# Substitutions in a nanobody designed against a dipteran protein

The target is coiled-coil-helix-coiled-coil-helix domain-containing protein 7, from Diptera.

Target sequence: MPRNPDAEKDNPCLKEQELSYKCLNKNNFNREACEVYFANYKNCKDFWHKIRSDRRSKGIAPYLPPVEEREAIKAEYMKSKPKQ

Starting nanobody, numbered sequentially along the chain: DVQLVESGGGLVQAGGSLRLSCAASGFTIGNYAMYWGRQAPGKGREWVSGITYYGGFTAYASSVKGRFTISRDNAKNTLYLQMNNLKPEDTALYYCAKEYYTYEDTDYISGPIYWGQGTQVTVSS

Predicted complex (target, then binder):
């Protein structure tokens, strides 16, 4: 089936979700590597939930940013994060 | 073009420490899950450690957990592996990798698609 173009509109973590599924479906399953994908998906959802909530509190519609704005928003937060 | 250049390997006594670096170019590491792998002579590639791009979650193979620490500096586009309490079994060519499975790849049987040439770590007894 072709990829549903509306899925990206509604799910800013579609890539991260699909990577988690791909790891689960691997014939030679590596559980520790998959934990990275599961955590990345969860953290992605938490990040975009926060963005949506902040925009709602400020009355900035649409509360989930349009697809074309998401890479810039993500890049700004990633640039300002502390080193690990 | 995507390029990963590992450094920091060498000869070290058992119980010693090394810090590996992986300088990335052609992409921004902050946008990808990043990984370290290793390959001992005559053996297959082994996943060692990974780190998320959303947040700072890290994971390790059981053989290195508690001894190795993965980290990255997105401003320097560089990934690190701090290796402590090294054992002869850790002797291998160490390489970093961009994503263990890519979003575009439908076949997950193989390991990472992009990896560097590696840096040799040799641990003497």
């Amino acid at each position: 089936m072709p990829r549903n173009p509306d899925a990206e509109k509604d799910n800013p973590c579609l890539k991260e979700q699909e990577l988690s599924y791909k790891c689960l479906n691997k014939n030679n399953f590596n559980r520790e590597a998959c934990e990275v994908y599961f955590a990345n998906y969860k953290n992605c959802k938490d990040f975009w939930h926060k963005i949506r909530s902040d925009r709602r509190s400020k009355g900035i519609a649409p509360y989930l940013p349009p697809v074309e704005e998401r890479e810039a928003i993500k890049a700004e937060y990633m640039k300002s994060k502390p080193k690990q | 073009d995507v390029q990963l250049v590992e450094s920091g390997g060498g000869l070290v006594q058992a119980g010693g420490s090394l810090r590996l670096s992986c300088a990335a170019s052609g992409f921004t590491i902050g946008n990808y899950a990043m990984y370290w792998g290793r390959q001992a002579p005559g053996k297959g590639r082994e996943w060692v450690s990974g780190i998320t791009y959303y947040g700072g979650f890290t994971a390790y193979a059981s053989s290195v957990k508690g001894r190795f620490t993965i980290s990255r500096d997105n401003a320097k586009n560089t990934l690190y592996l701090q290796m402590n309490n090294l054992k002869p079994e850790d002797t291998a060519l160490y390489y970093c990798a961009k994503e263990y499975y890519t979003y575009e790849d439908t076949d997950y049987i193989s390991g990472p698609i992009y990896w560097g040439q590696g840096t040799q770590v040799t641990v003497s007894s």

Every structure and outcome here is computed, and none is measured.

## A59L + D105P

Problem: Binder A59, in CDR2, grazes target E32, E35 and V36, while D105 in CDR3 has no lasting contact. Does A59L + D105P damage binding?

Solution: It does; predicted binding suffers, and the starting design remains the incumbent. The mutant cannot be placed reliably on the target. Leucine may crowd the helix, or proline may restrict CDR3, but their effects cannot be separated.

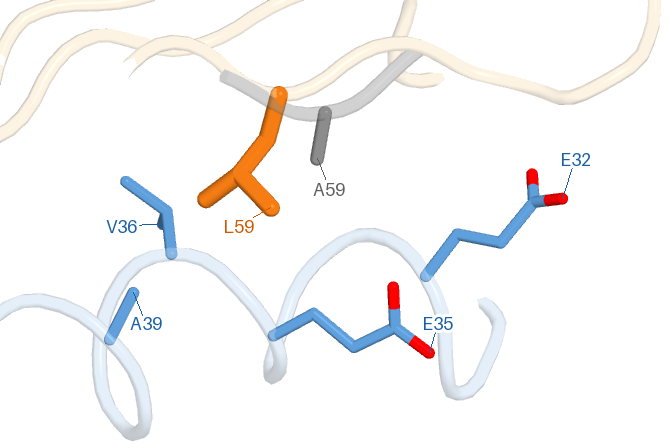
A59L beside target E32, E35 and V36, with the old side chain gray, the new one orange and target residues blue. Each close-up shows one of several predicted models, with close polar atoms joined by dashes; the text follows the consensus of the predictions, so the two can differ.

## E99Q

Problem: E99, in CDR3, lightly brushes target K15, L19 and Y37. Would you expect E99Q to destabilise the complex?

Solution: Yes, the complex is likely destabilised, and no clear binding mode emerges. Glutamine keeps the size but drops the charge, which suggests that attraction to target K15 matters.

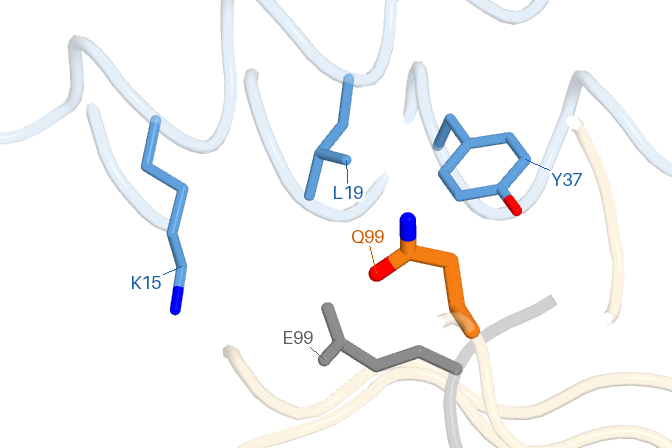
E99Q with target K15, L19 and Y37.

## F57L

Problem: F57, in CDR2, rests against target E35, V36 and A39. Does F57L favour binding or disfavour it?

Solution: It disfavours predicted binding, leaving the nanobody's position uncertain. Leucine is still hydrophobic, but probably covers this stretch of helix less well than a broad aromatic ring.

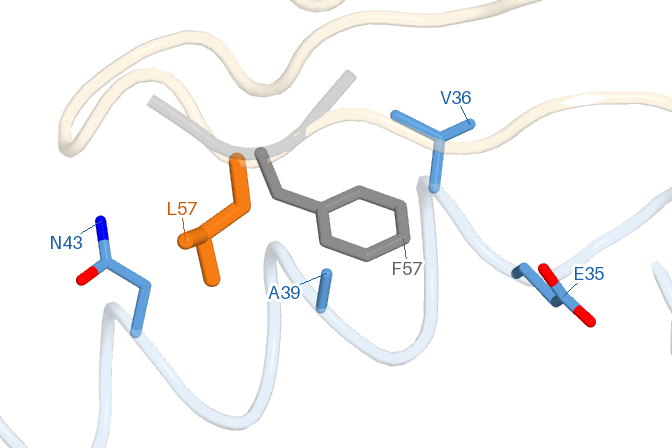
F57L beside target E35, V36 and A39.

## Y54R + Y108L

Problem: Y54, in CDR2, nestles among target E16, N40, N43, C44, F47, K74 and M78 and hydrogen-bonds to target W48. Y108, in CDR3, leans on target K22. Does Y54R + Y108L bind less well than the incumbent?

Solution: Yes, it is predicted to bind less well, with no settled placement. Arginine may be ill suited to a partly hydrophobic pocket beside a lysine, though Y108L could also contribute.

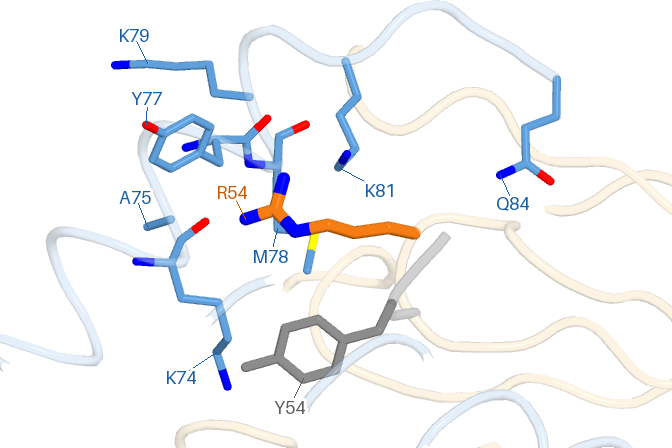
Y54R in overlay, with target K74, Y77, M78 and K81.

## G30A + Y103F

Problem: G30, in CDR1, just reaches target M78. Y103, in CDR3, lies against target K15 and hydrogen-bonds to target E18. Does G30A + Y103F damage binding?

Solution: It doesn't; predicted binding improves greatly, and this mutant becomes the incumbent. Binder A30 presses against target M78, F103 meets target K22, and framework N74 gains a hydrogen bond to the target's M78 backbone. The added methyl and the relocated ring may both help, but neither is tested alone.

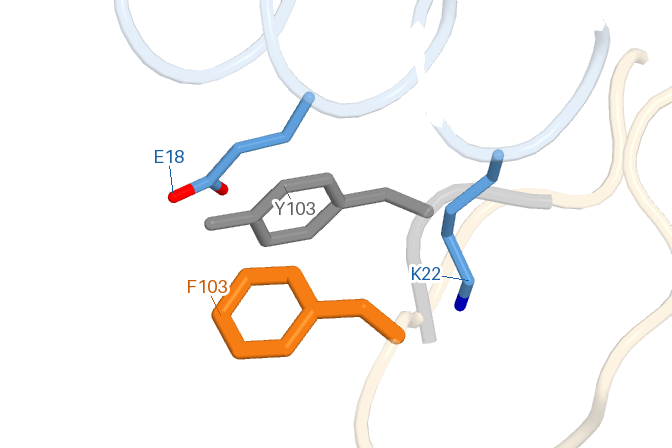
Y103F in overlay, with target E18 and K22.

## Y53F + G55Y

Problem: In CDR2, Y53 touches and hydrogen-bonds to target E16 and N40, while G55 makes a backbone hydrogen bond to target Y77. Would you expect Y53F + G55Y to destabilise the complex?

Solution: Yes, it is likely destabilised severely, and no dependable interface forms. Phenylalanine lacks the hydroxyl suited to those polar partners, and tyrosine may overfill the space at 55. Either could be responsible.

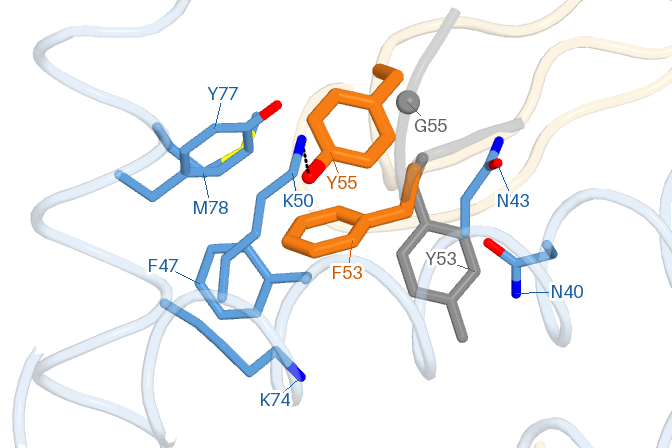
Y53F + G55Y with target N40, N43, F47 and Y77.

## A30S + D107S

Problem: A30, in CDR1, sits against target M78; D107, in CDR3, has no consistent partner. Does A30S + D107S favour binding or disfavour it?

Solution: It strongly disfavours predicted binding, and the mutant's contacts are uncertain. Polar serine may suit methionine less well than alanine does. D107S also removes a charge, with effects the contacts don't reveal.

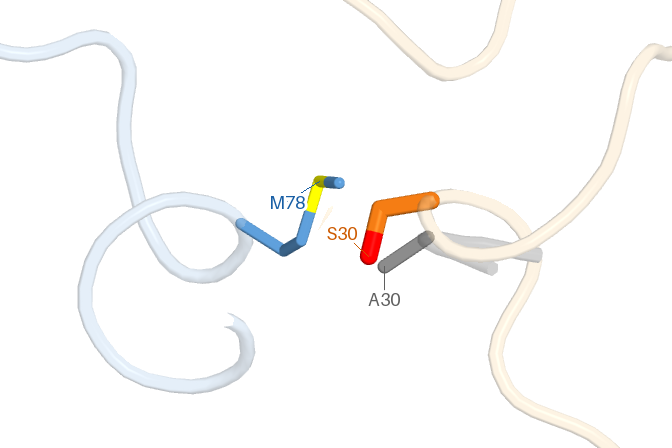
A30S in overlay, beside target M78.

## Y35L + G50F

Problem: Y35, in CDR1, lies against target V36, which G50 in CDR2 only grazes. Does Y35L + G50F bind less well than the incumbent?

Solution: Yes, far less well in the prediction, which finds no convincing fit. Removing one ring may leave a gap, and adding another in place of glycine may cause crowding.

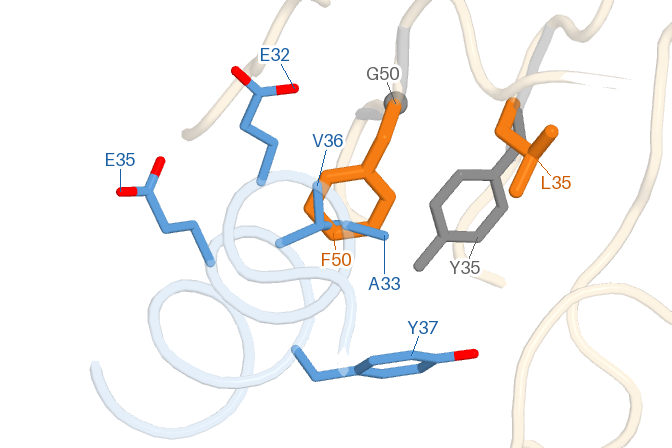
Y35L + G50F in overlay, with target A33, V36 and Y37.

## Y54F

Problem: CDR2's Y54 fills the pocket that includes target C44, F47, Y77 and M78, and hydrogen-bonds to target W48. Does Y54F damage binding?

Solution: It does; predicted binding suffers badly, and the nanobody loses its defined position. Only the hydroxyl is removed, so its bond to target W48 probably helps anchor the ring.

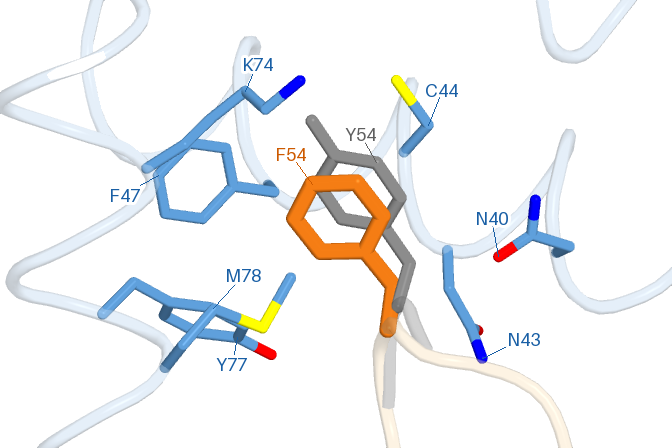
Y54F among target N40, C44, F47 and M78.

## I51K + E99V

Problem: I51, in CDR2, skims target V36, and E99, in CDR3, now rests on target Y37. Would you expect I51K + E99V to destabilise the complex?

Solution: Yes, it is likely much less stable, with no trustworthy arrangement. Lysine may disturb a normally inward-facing position, while valine, like glutamine earlier, removes the negative charge at 99.

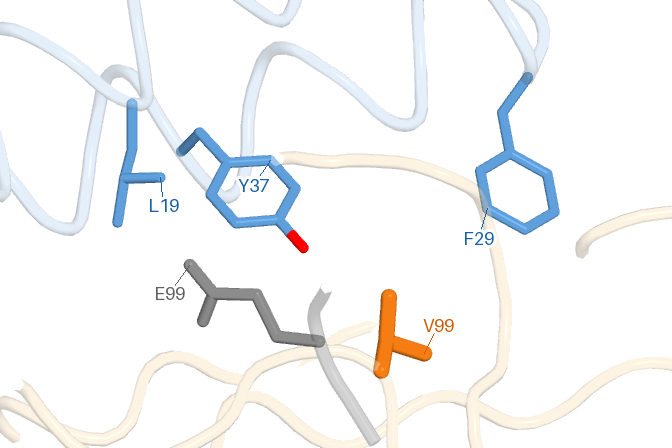
E99V with target L19, F29 and Y37.

## T52S

Problem: T52, in CDR2, fits against target V36, A39 and N40. Does T52S favour binding or disfavour it?

Solution: It sharply disfavours predicted binding, and the interface is unresolved. Serine keeps the hydroxyl but loses a methyl, which seems to support the fit in this version of the loop.

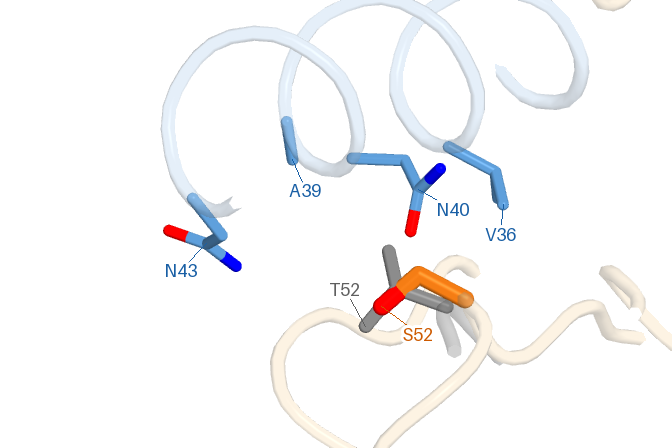
T52S in overlay, with target V36, A39 and N40.

## A33I

Problem: The binder's A33, in CDR1, makes only glancing contact with target V36. Does A33I bind less well than the incumbent?

Solution: No, it is predicted to bind better and becomes the incumbent. Binder I33 reaches target V36, Y37 and N40. The larger hydrophobic side chain probably fills spare room against the helix, outweighing the contacts lost between binder F57 and target E35 and between binder Y101 and target L19.

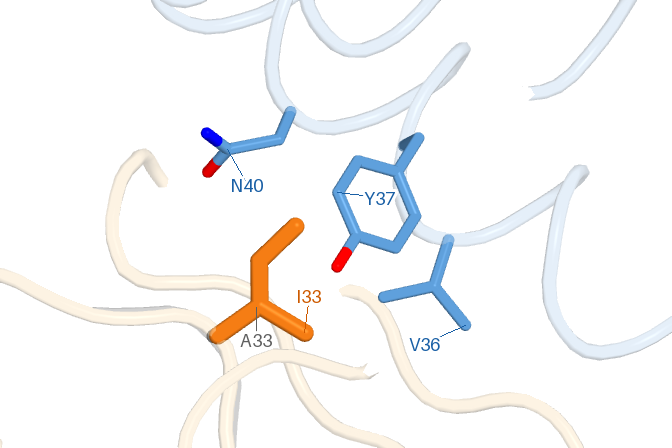
A33I beside target V36, Y37 and N40.

## T52S + G55S

Problem: In CDR2, T52 still meets target V36, A39 and N40, and G55 has its backbone hydrogen bond to target Y77. Does T52S + G55S damage binding?

Solution: It doesn't; predicted binding improves, and both substitutions are carried forward. Binder S52 touches target N40, while S55 touches and hydrogen-bonds to target N43. Binder I51 and Y53 now reach target Q84, and Y54 trades a backbone bond to target N43 for one to Y77. Binder Y53 and Y101 release target M78 and K26, respectively.

T52S alone does badly, so G55S may compensate by reseating the loop. However, A33I is now present too, so the credit is uncertain.

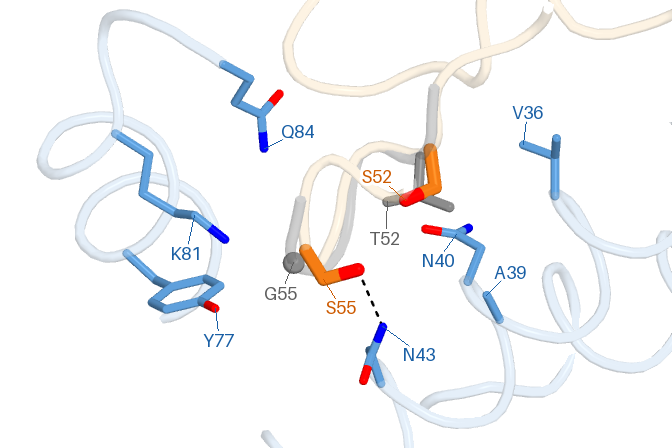
T52S + G55S with target N40, N43, Y77 and Q84.

## Y54R + E99D

Problem: CDR2's Y54 keeps its pocket and its bond to target W48. CDR3's E99 now forms a salt bridge with target K15 and contacts target L19 and Y37. Would you expect Y54R + E99D to destabilise the complex?

Solution: Yes, a large loss of stability is predicted, with no clear docking site. Arginine probably cannot reproduce tyrosine's fit, and aspartate, though still negative, may be too short for the salt bridge.

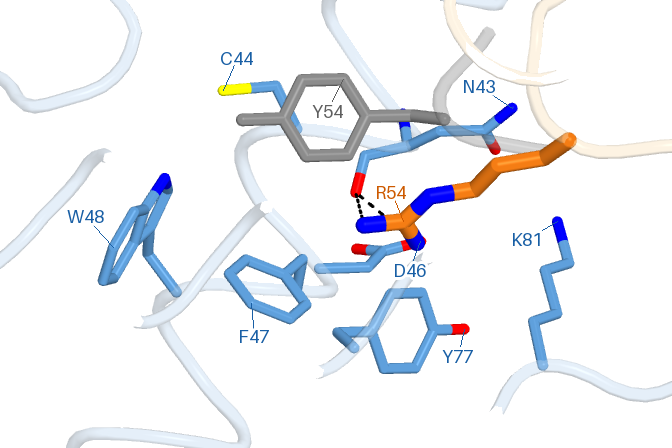
Y54R with target C44, F47, W48 and Y77.

## G50I + Y54F

Problem: In CDR2, G50 hardly reaches target V36, while Y54 lies against target F47 and M78 and bonds to target W48. Does G50I + Y54F favour binding or disfavour it?

Solution: It heavily disfavours predicted binding. Binder I50 meets target A33 and V36, and binder K65 gains a salt bridge with target E32. F54 stays in the pocket but loses the hydrogen bonds to target W48, Y77 and K81. Binder I33 also loses target V36, and I51 and Y53 lose target Q84. Given Y54F alone, the missing hydroxyl is a likely cause.

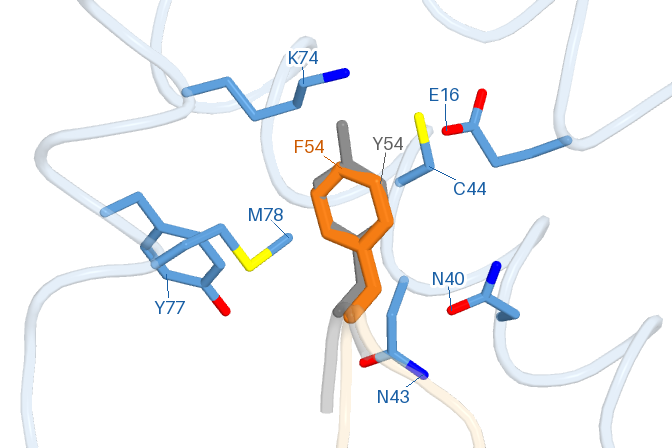
Y54F among target E16, N40, C44 and M78.

## I51V + S52W

Problem: In CDR2, I51 touches target Q84 and S52 touches target N40. Does I51V + S52W bind less well than the incumbent?

Solution: Yes, its modelled binding is far poorer. The nanobody sits differently, with W52 against target F47, K74, Y77 and M78, and V51 just brushing that methionine. Tryptophan is probably too large for the original site and takes over surface that binder Y54 otherwise uses.

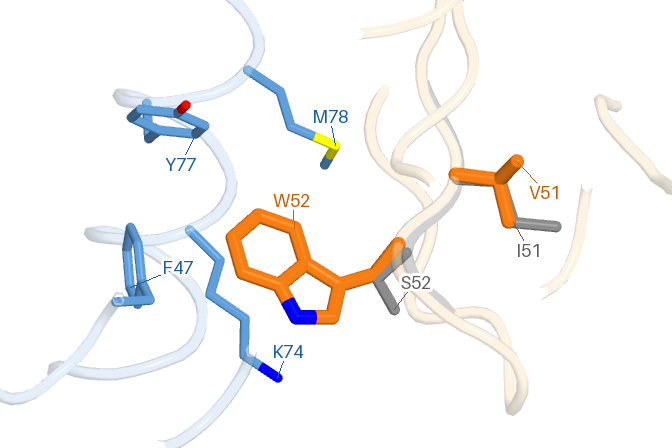
I51V + S52W in overlay, with target F47, K74, Y77 and M78.

## G50M + Y53D

Problem: In CDR2, G50 lightly contacts target V36, and Y53 lies against target E16 and N40, hydrogen-bonding to both. Does G50M + Y53D damage binding?

Solution: It does; predicted binding falls steeply, and no firm orientation emerges. Aspartate may repel target E16, and methionine may crowd position 50.

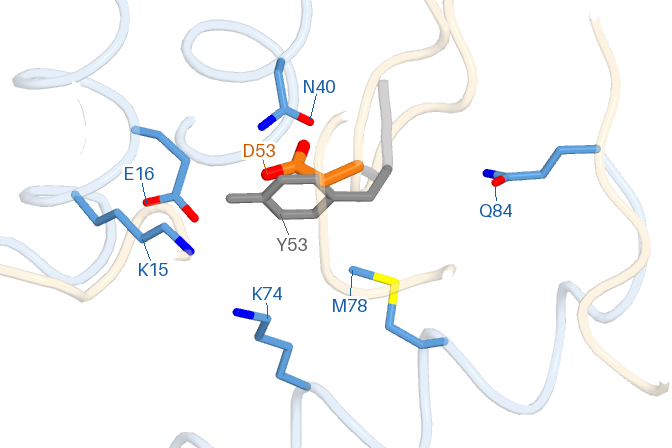
Y53D in overlay, with target K15, E16 and N40.

## Y54K

Problem: CDR2's Y54 bonds to target W48 in a pocket bordered by target E16, F47 and K74. Would you expect Y54K to destabilise the complex?

Solution: Yes, it is likely destabilised greatly, leaving no reliable contacts to read. Lysine could in principle pair with target E16, but a flexible charged chain apparently cannot replace the ring and its hydroxyl.

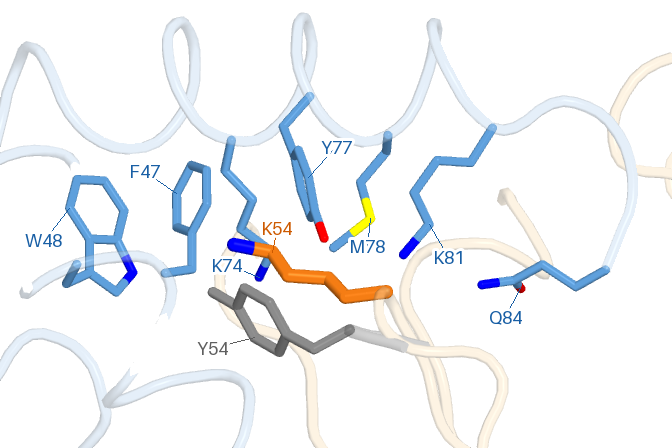
Y54K in overlay, with target F47, W48 and K74.

## Y54E + S110R

Problem: CDR2's Y54 occupies the same pocket beside target F47 and W48, while S110, in CDR3, grazes target K15. Does Y54E + S110R favour binding or disfavour it?

Solution: It strongly disfavours predicted binding, and the complex is poorly defined. Glutamate can accept a hydrogen bond but is probably costly to bury, and arginine may repel target K15. The incumbent stays.

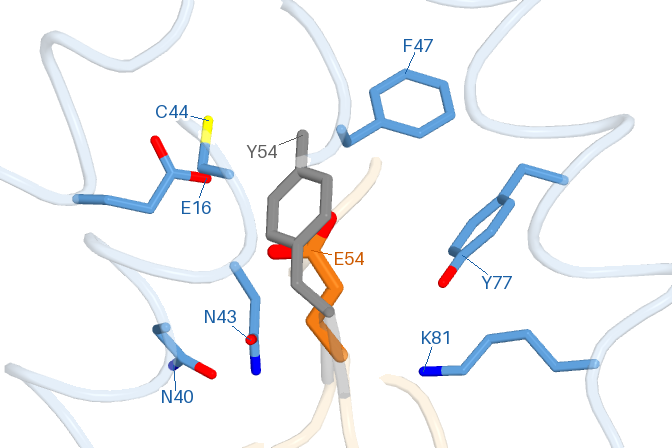
Y54E with target E16, N43, C44 and F47.

## What this target wants from a binder

The best design carries G30A + A33I + T52S + G55S + Y103F. It has a confidently modelled interface and is predicted to bind far better than the starting nanobody.

Final sequence: DVQLVESGGGLVQAGGSLRLSCAASGFTIANYIMYWGRQAPGKGREWVSGISYYSGFTAYASSVKGRFTISRDNAKNTLYLQMNNLKPEDTALYYCAKEYYTFEDTDYISGPIYWGQGTQVTVSS

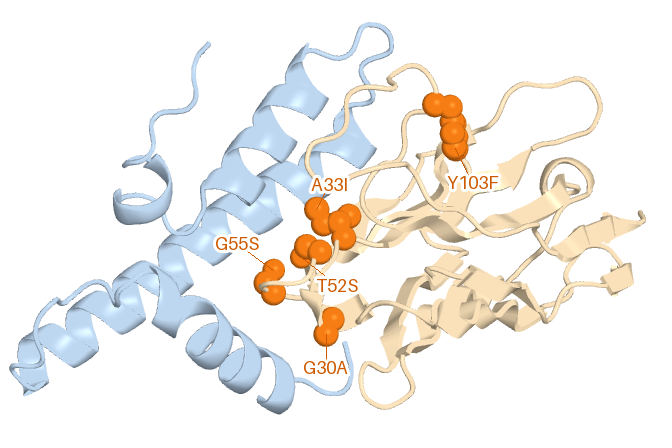
The final complex, with the target pale blue, the binder pale orange and side chains that differ from the start as orange spheres.

The predictions favour an interface centred on CDR2. The clearest preference is for tyrosine at binder position 54, with its ring against target C44, F47 and M78 and its hydroxyl bonded to target W48. Binder F57 suits the helix at target V36 and A39. Binder Y53 bonds to target E16 and N40 and appears worth keeping, though it is never changed alone. Serines at 52 and 55 work together, with I33 present, beside target N40 and N43.

In CDR1, the predictions favour hydrophobic I33 against the helix. A30, beside target M78, is favoured jointly with F103, although that ring has no prominent contact in the final model. In CDR3, glutamate at 99 complements target K15, and Y101 covers target C23 and Y37. Framework R72, D73 and N74 meet the target's tail from K81 to Q84, but their importance is untested.

The predictions argue against replacing Y54, even with phenylalanine, neutralising E99 or trimming F57 to leucine. Mutants with bulky side chains at 50, 52 or 55 also fare badly, although each carries a second substitution. As T52S shows, a substitution's predicted effect can depend on its neighbours, so it should be judged in the design that will carry it.